Side-chain replacements in a nanobody against a DUF695 protein

The surface this nanobody covered was mostly helical and strongly acidic, with hydrophobic side chains lying among the glutamates and aspartates. It belongs to a DUF695 domain-containing protein from Bacteroidota. Every structure and binding outcome here was computed rather than measured.

Target sequence: MEELYVNREIRETLIDLAVENKTITFSRLNTGSDTGYNFQIPSDRDEFYEDLEAISLSEVKNGRPPLSSLVVYKGGSSSKPILEGFYDMCEELYDLSPETTKPNSKFLKSLQLKCHEYWKITDNFREFGPKNR

Starting nanobody: QVQLVESGGGLVQPGGSLRLSCVDSRSLVNRFFSNWYRQAPGKERELVAALTVTGKTNYADSVKGRFTISRDNAKNTVYLQMRDLKPEDTAVYYCNLYSLLLRRASPWGQGTQVTVSS

Modelled complex:
Amino acid sequence: MEELYVNREIRETLIDLAVENKTITFSRLNTGSDTGYNFQIPSDRDEFYEDLEAISLSEVKNGRPPLSSLVVYKGGSSSKPILEGFYDMCEELYDLSPETTKPNSKFLKSLQLKCHEYWKITDNFREFGPKNR
Amino acid sequence: QVQLVESGGGLVQPGGSLRLSCVDSRSLVNRFFSNWYRQAPGKERELVAALTVTGKTNYADSVKGRFTISRDNAKNTVYLQMRDLKPEDTAVYYCNLYSLLLRRASPWGQGTQVTVSS
């Protein structure tokens, strides 16, 4: 099966956050991952979100939890449009009905917890995580 | 930016076959839903075939059993194999990619004309 190309800087930042029991906003993830994307440019923002989608697709296809669950909105409009699309992605990847995923903060939290649990396991981090740690 | 180029259209007799190609310059065809649409003169653009990232397919009723959507990731290409073509299939055919996370389709390309006529 062909391997998806994923943005390693974003992926490794998310893994470090998973180990630390943290979540992050989209803009802070972009800055913290040194992507060079400028969120004032709509096409850059779209490319960043596409990179997140590819990361989660790759993780789930390899039996690992979707790292994009750790990326959250700050403030009041947390469901649109990116968060709602996260559930669409999960429905496709896990073959789930919308009743299982939406509106369900418990579902999102369970995936976040799986990320935290998975990456704190030393063998998982050593095998699949950043190599320069 | 995604740049999609459709090709493979032409003039064909009823009952004939064509294979349309949609080439993605960014090599993203395996990361997104891939769709084929068509638009006949004076009509709205309609979905013809869809292929999901997990390999599921959907077809418009008017083309089921005659059209097949597929993807070749090594060539960054989505195909629409059309068989048993009918005058009603005459249209400009467009492809696009759809991101689940963004809930957004790629911009339309120029399309490729398919004309079914004796």

Numbering is sequential along each chain, not by an antibody scheme. Each variant was compared with the parent sequence, meaning the best design at that point.

1. Following Thr52Tyr in CDR2, predicted binding was worse than with the parent sequence. The threonine had both hydrogen-bonded to and rested against target Glu92. Tyrosine kept the packing but lost the bond, probably because its hydroxyl sits much farther from the backbone. Binder Arg31, Phe32 and Val53 also lost contacts, although Arg31 picked up target Glu50.

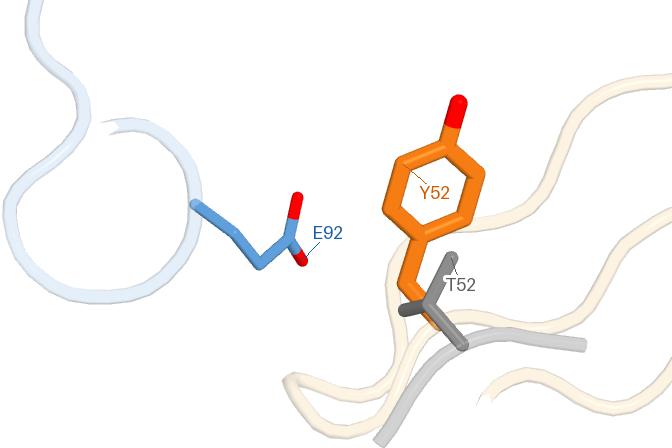
Thr52Tyr beside target Glu92, with the old side chain gray, the new one orange and target residues blue. Only one of the repeated predictions is pictured each time, with dashes for its possible hydrogen bonds; the text counts only contacts that most of the models share.

2. Here's my read on Leu102Glu in CDR3: a large predicted loss in affinity. Leucine had lain against target Asp46, Tyr49, Glu50 and Ile82, and the variant could not be placed reliably on the target. A carboxylate among those acids would likely be repelled.

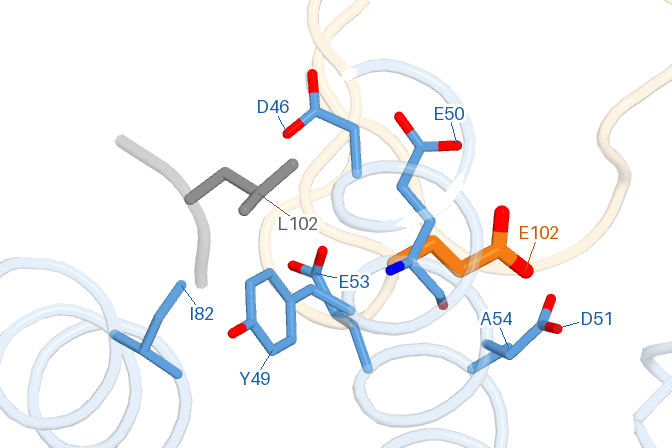
Leu102Glu overlaid on the parent's pose, near target Asp46, Tyr49, Glu50 and Ile82.

3. Honestly, the Leu28Ile variant looked like a wash in the predictions. This CDR1 leucine only grazed target Glu50, and isoleucine made no consistent contact, so there was apparently little at stake. Leucine stayed.

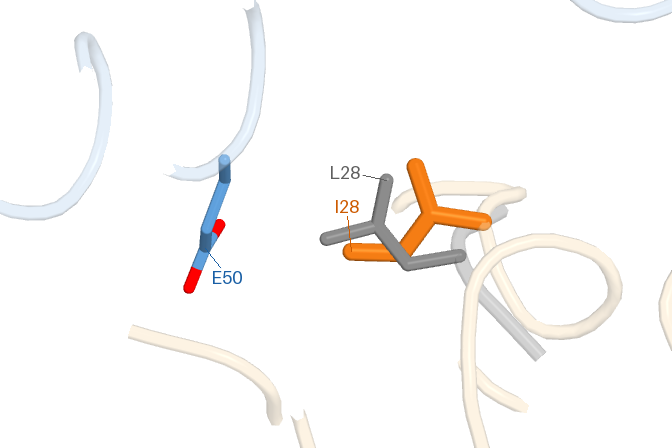
Leu28Ile near target Glu50.

4. As for Phe33Tyr/Ser99Arg/Leu101Ile, this variant was predicted to bind more loosely. In CDR1, Tyr33 merely brushed target Glu92, where phenylalanine had packed. In CDR3, Arg99 traded serine's hydrogen bond to target Glu53 for a salt bridge with Glu50. Ile101 held on to target Tyr49 and Glu53 but no longer reached Leu52, Ile82 or Phe86. Binder Leu100 also lost its backbone bond to Glu53. Poorer hydrophobic packing is a plausible cause, but the blame cannot be assigned to one replacement.

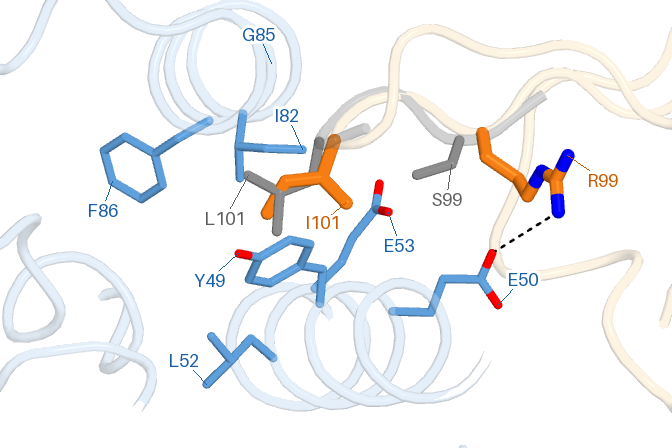
Leu101Ile and Ser99Arg among target Tyr49, Glu50, Leu52, Glu53, Ile82 and Phe86.

5. When the binder carried Leu100Asp, it was predicted to bind far less strongly. This CDR3 leucine had nestled against target Asp88, Met89 and Glu92 while its backbone bonded to Glu53. No dependable binding arrangement emerged with aspartate, which presumably gave up nonpolar contact and brought negative charge between acids.

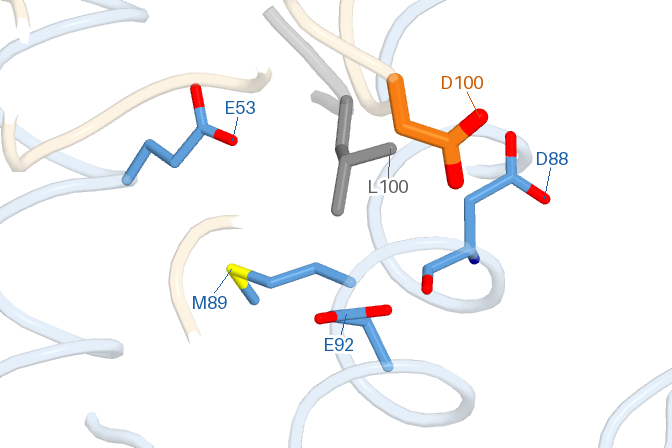
Leu100Asp overlaid on the parent's pose, with target Glu53, Asp88, Met89 and Glu92.

6. Following Ser99Gly, modelled binding was far worse, and the nanobody's position became uncertain. Glycine lacks the hydroxyl that had bonded to target Glu53, and it may also have loosened CDR3. The starting design remained the parent sequence.

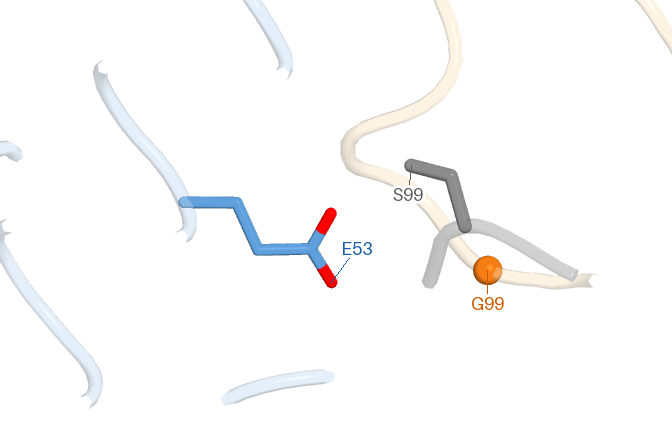
Ser99Gly overlaid on the parent's pose, beside target Glu53.

7. My read on Leu102Met: a predicted gain in affinity. Methionine kept the contacts with target Asp46, Tyr49 and Glu50 but dropped Ile82, while binder Arg31 gained contact with target Leu4. A flexible, uncharged chain may fit this spot more comfortably, though the contacts alone do not explain the gain. This became the parent sequence.

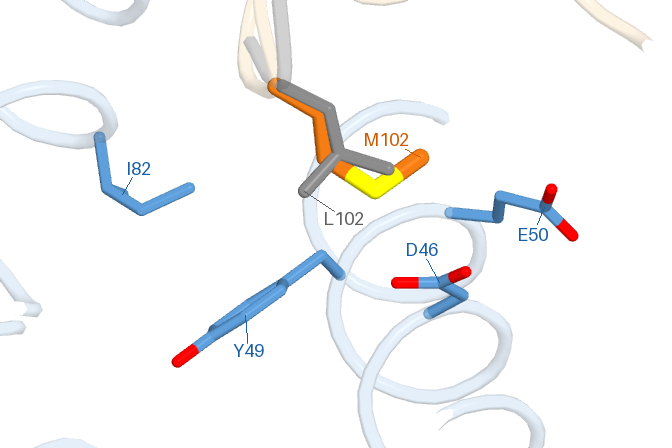
Leu102Met with target Asp46, Tyr49, Glu50 and Ile82.

8. Honestly, the Phe32Asp/Arg103Ala/Arg104Gln variant looked like a big step backward, with no trustworthy predicted complex. Binder Phe32 had leaned on target Glu50 and Glu53. In CDR3, Arg103 had formed salt bridges with target Glu84 and Asp88, and Arg104 with Asp46. Together the replacements removed positive charge and added negative charge opposite an acidic surface, a likely cause, though their separate effects are unknown.

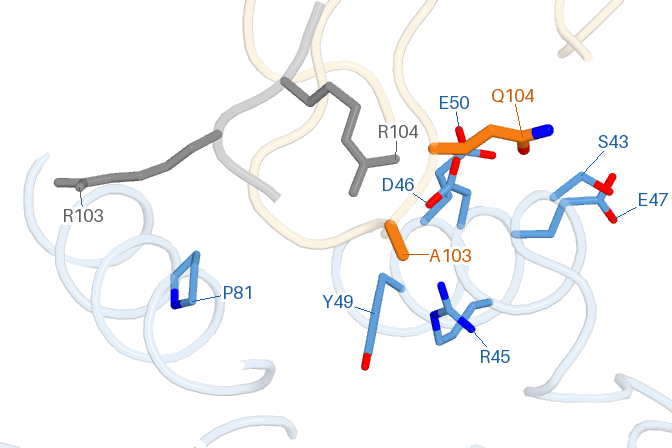
Arg103Ala and Arg104Gln overlaid on the parent's pose, near target Ser43, Asp46, Glu47, Tyr49 and Glu50.

9. Regarding Phe32Leu in CDR1, the variant was predicted to bind more tightly. Leucine only skimmed target Glu53, where the ring had packed against Glu50 and Glu53. Binder Val53 gained a backbone hydrogen bond to target Lys61, while binder Thr54 lost its backbone bond to Glu92 and Arg103 its salt bridge with Glu84. These trades offer no clear explanation, though a smaller side chain may have let the loops settle differently. Leu32 was carried forward.

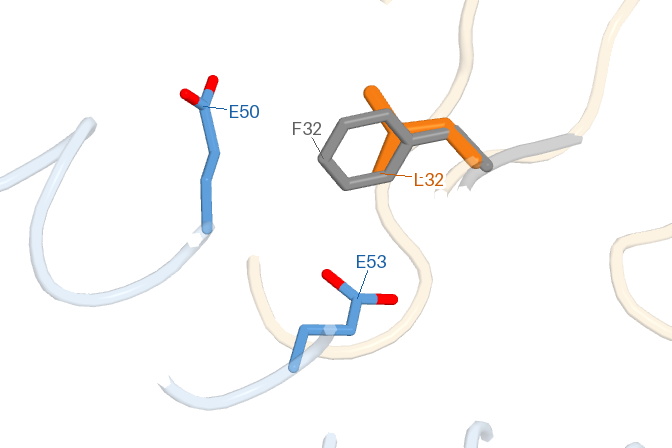
Phe32Leu beside target Glu50 and Glu53.

10. With Arg104Lys, the binder was expected to bind about as strongly as before. Lysine preserved the salt bridge with target Asp46, suggesting that either positive side chain would serve. The parent sequence was unchanged.

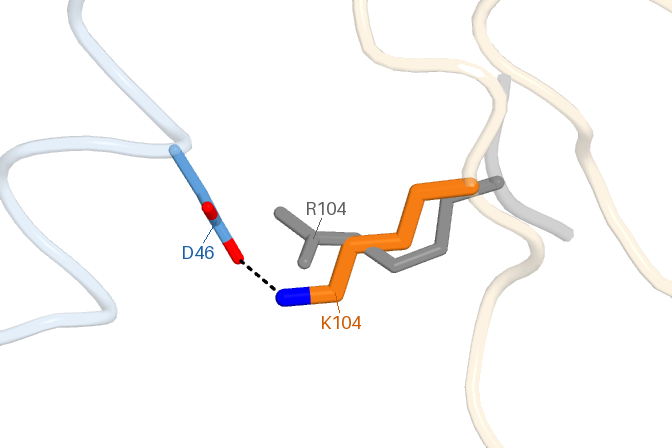
Arg104Lys beside target Asp46.

11. Following Ser99Gly, now on a parent sequence containing Leu32 and Met102, predicted binding was again far worse. This time the complex could be interpreted: the hydrogen bond to target Glu53 was gone, and glycine hardly reached that residue. Binder Thr54 also lost contact with target Leu93. Binder Arg103 regained its salt bridge with target Glu84, which evidently did not compensate.

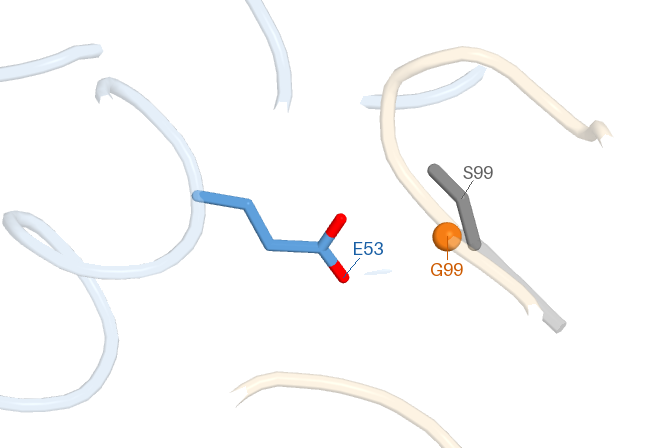
Ser99Gly beside target Glu53.

12. Here's my read on Arg31Lys/Gly55Asp/Arg104Lys: a gain in computed affinity. In CDR1, Lys31 kept contact with target Ala54, gave up Leu4, Glu50 and Asp51, and hydrogen-bonded to the backbone of Tyr5. Binder Arg26 shifted a salt bridge from target Glu47 to Asp51, and the backbone of binder Gln1 bonded to Glu47. Asp55 in CDR2 made no lasting contact, while Lys104 added packing to its salt bridge with target Asp46. Arg104Lys alone had been neutral, so the rearrangement around CDR1 is a tempting explanation, but neither other replacement was tested alone. All three entered the parent sequence.

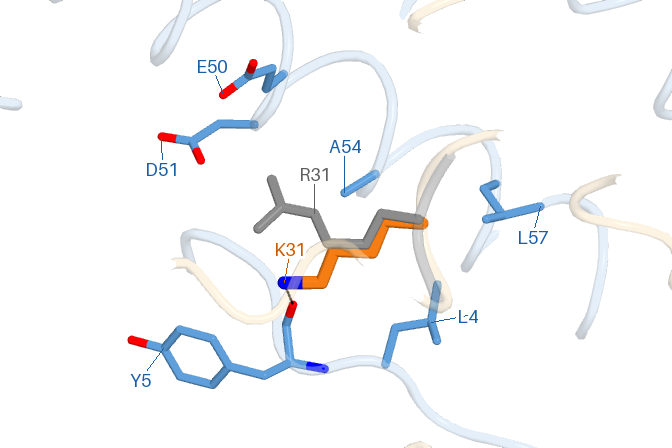
Arg31Lys among target Leu4, Tyr5, Glu50, Asp51, Ala54 and Leu57.

13. Frankly, the Asn30Asp variant looked like a draw in predicted binding. This CDR1 position still packed against target Leu4, but its new charge lay near target Glu2, and binder Arg71 came close to target Lys61. Solvent may have softened these like-charge approaches. Asn30 stayed.

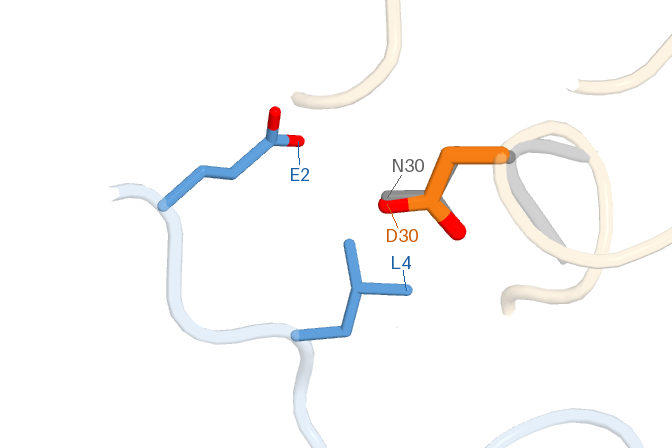
Asn30Asp near target Glu2 and Leu4.

14. As for Leu100Pro, the modelled binding was far looser. Proline still touched target Asp88 and Met89 but lost Glu92 and the backbone hydrogen bond to Glu53, consistent with its lack of an amide hydrogen. Farther away, binder Asn30 lost its packing on target Leu4, and binder Lys31 and Thr52 lost their bonds to Tyr5 and Glu92, respectively.

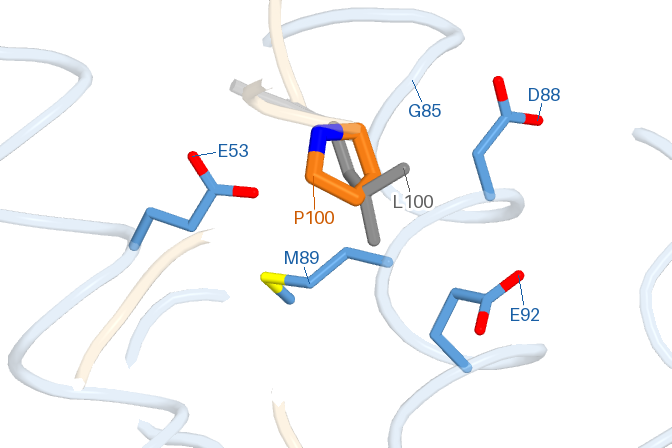
Leu100Pro with target Glu53, Gly85, Asp88, Met89 and Glu92.

15. When the binder carried Leu100Tyr, it was predicted to bind less strongly. Tyrosine retained leucine's contacts, including the backbone bond, and added packing on target Glu53. Binder Arg26 gained polar contacts, but binder Asn30, Lys31 and Phe33 lost theirs with target Leu4, Tyr5 and Glu92, whether packing or hydrogen bonding. The larger ring may have nudged CDR1 out of position. Leucine stayed.

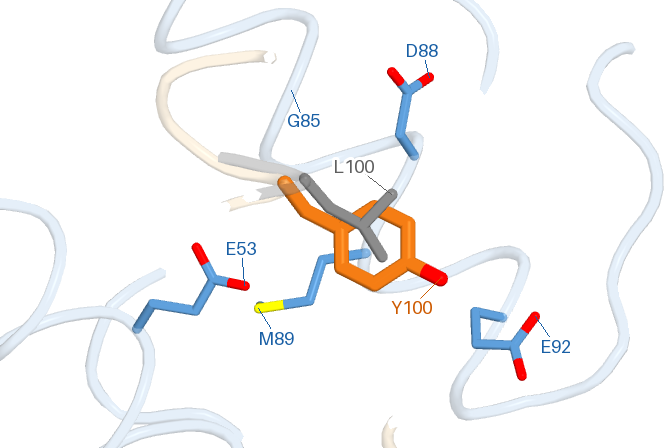
Leu100Tyr with target Glu53, Gly85, Asp88, Met89 and Glu92.

The best design overall was variant 12, carrying Arg31Lys/Phe32Leu/Gly55Asp/Leu102Met/Arg104Lys relative to the start. It was predicted to bind far better than the starting nanobody, with a confidently modelled interface.

Final sequence: QVQLVESGGGLVQPGGSLRLSCVDSRSLVNKLFSNWYRQAPGKERELVAALTVTDKTNYADSVKGRFTISRDNAKNTVYLQMRDLKPEDTAVYYCNLYSLLMRKASPWGQGTQVTVSS

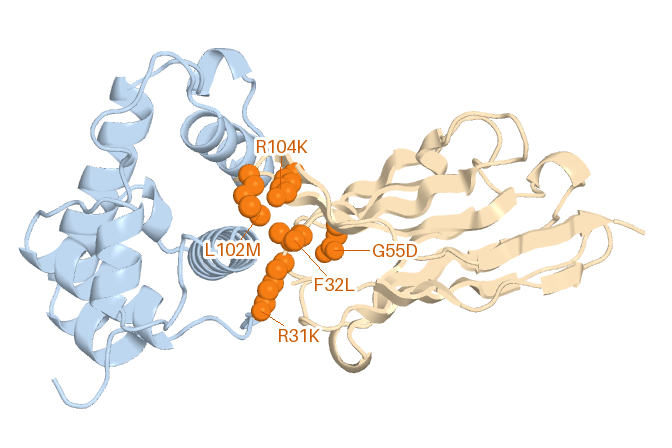
The final complex, with the target pale blue, the binder pale orange and side chains that differ from the start as orange spheres.

The predictions favored a binder with CDR3 anchored on target Glu53, through the Ser99 hydroxyl and the backbone of Leu100 and Leu101. Uncharged, nonpolar side chains suited this stretch: leucine at 100 against target Met89, methionine at 102 against Tyr49 and, on less direct evidence, leucine at 101 reaching Leu52 and Phe86.

Around that core, they favored threonine at binder position 52 for bonding to target Glu92, and leucine over phenylalanine at 32. Positive side chains at 26, 56, 103 and 104 met the target's acids, with lysine or arginine serving at 104. Acidic residues were tolerated at 30 and, in combination, at 55. The predictions argued against acids at 100 or 102, glycine at 99, proline at 100, tyrosine at 52 or 100, and stripping CDR3's positive charges while adding an acid at 32.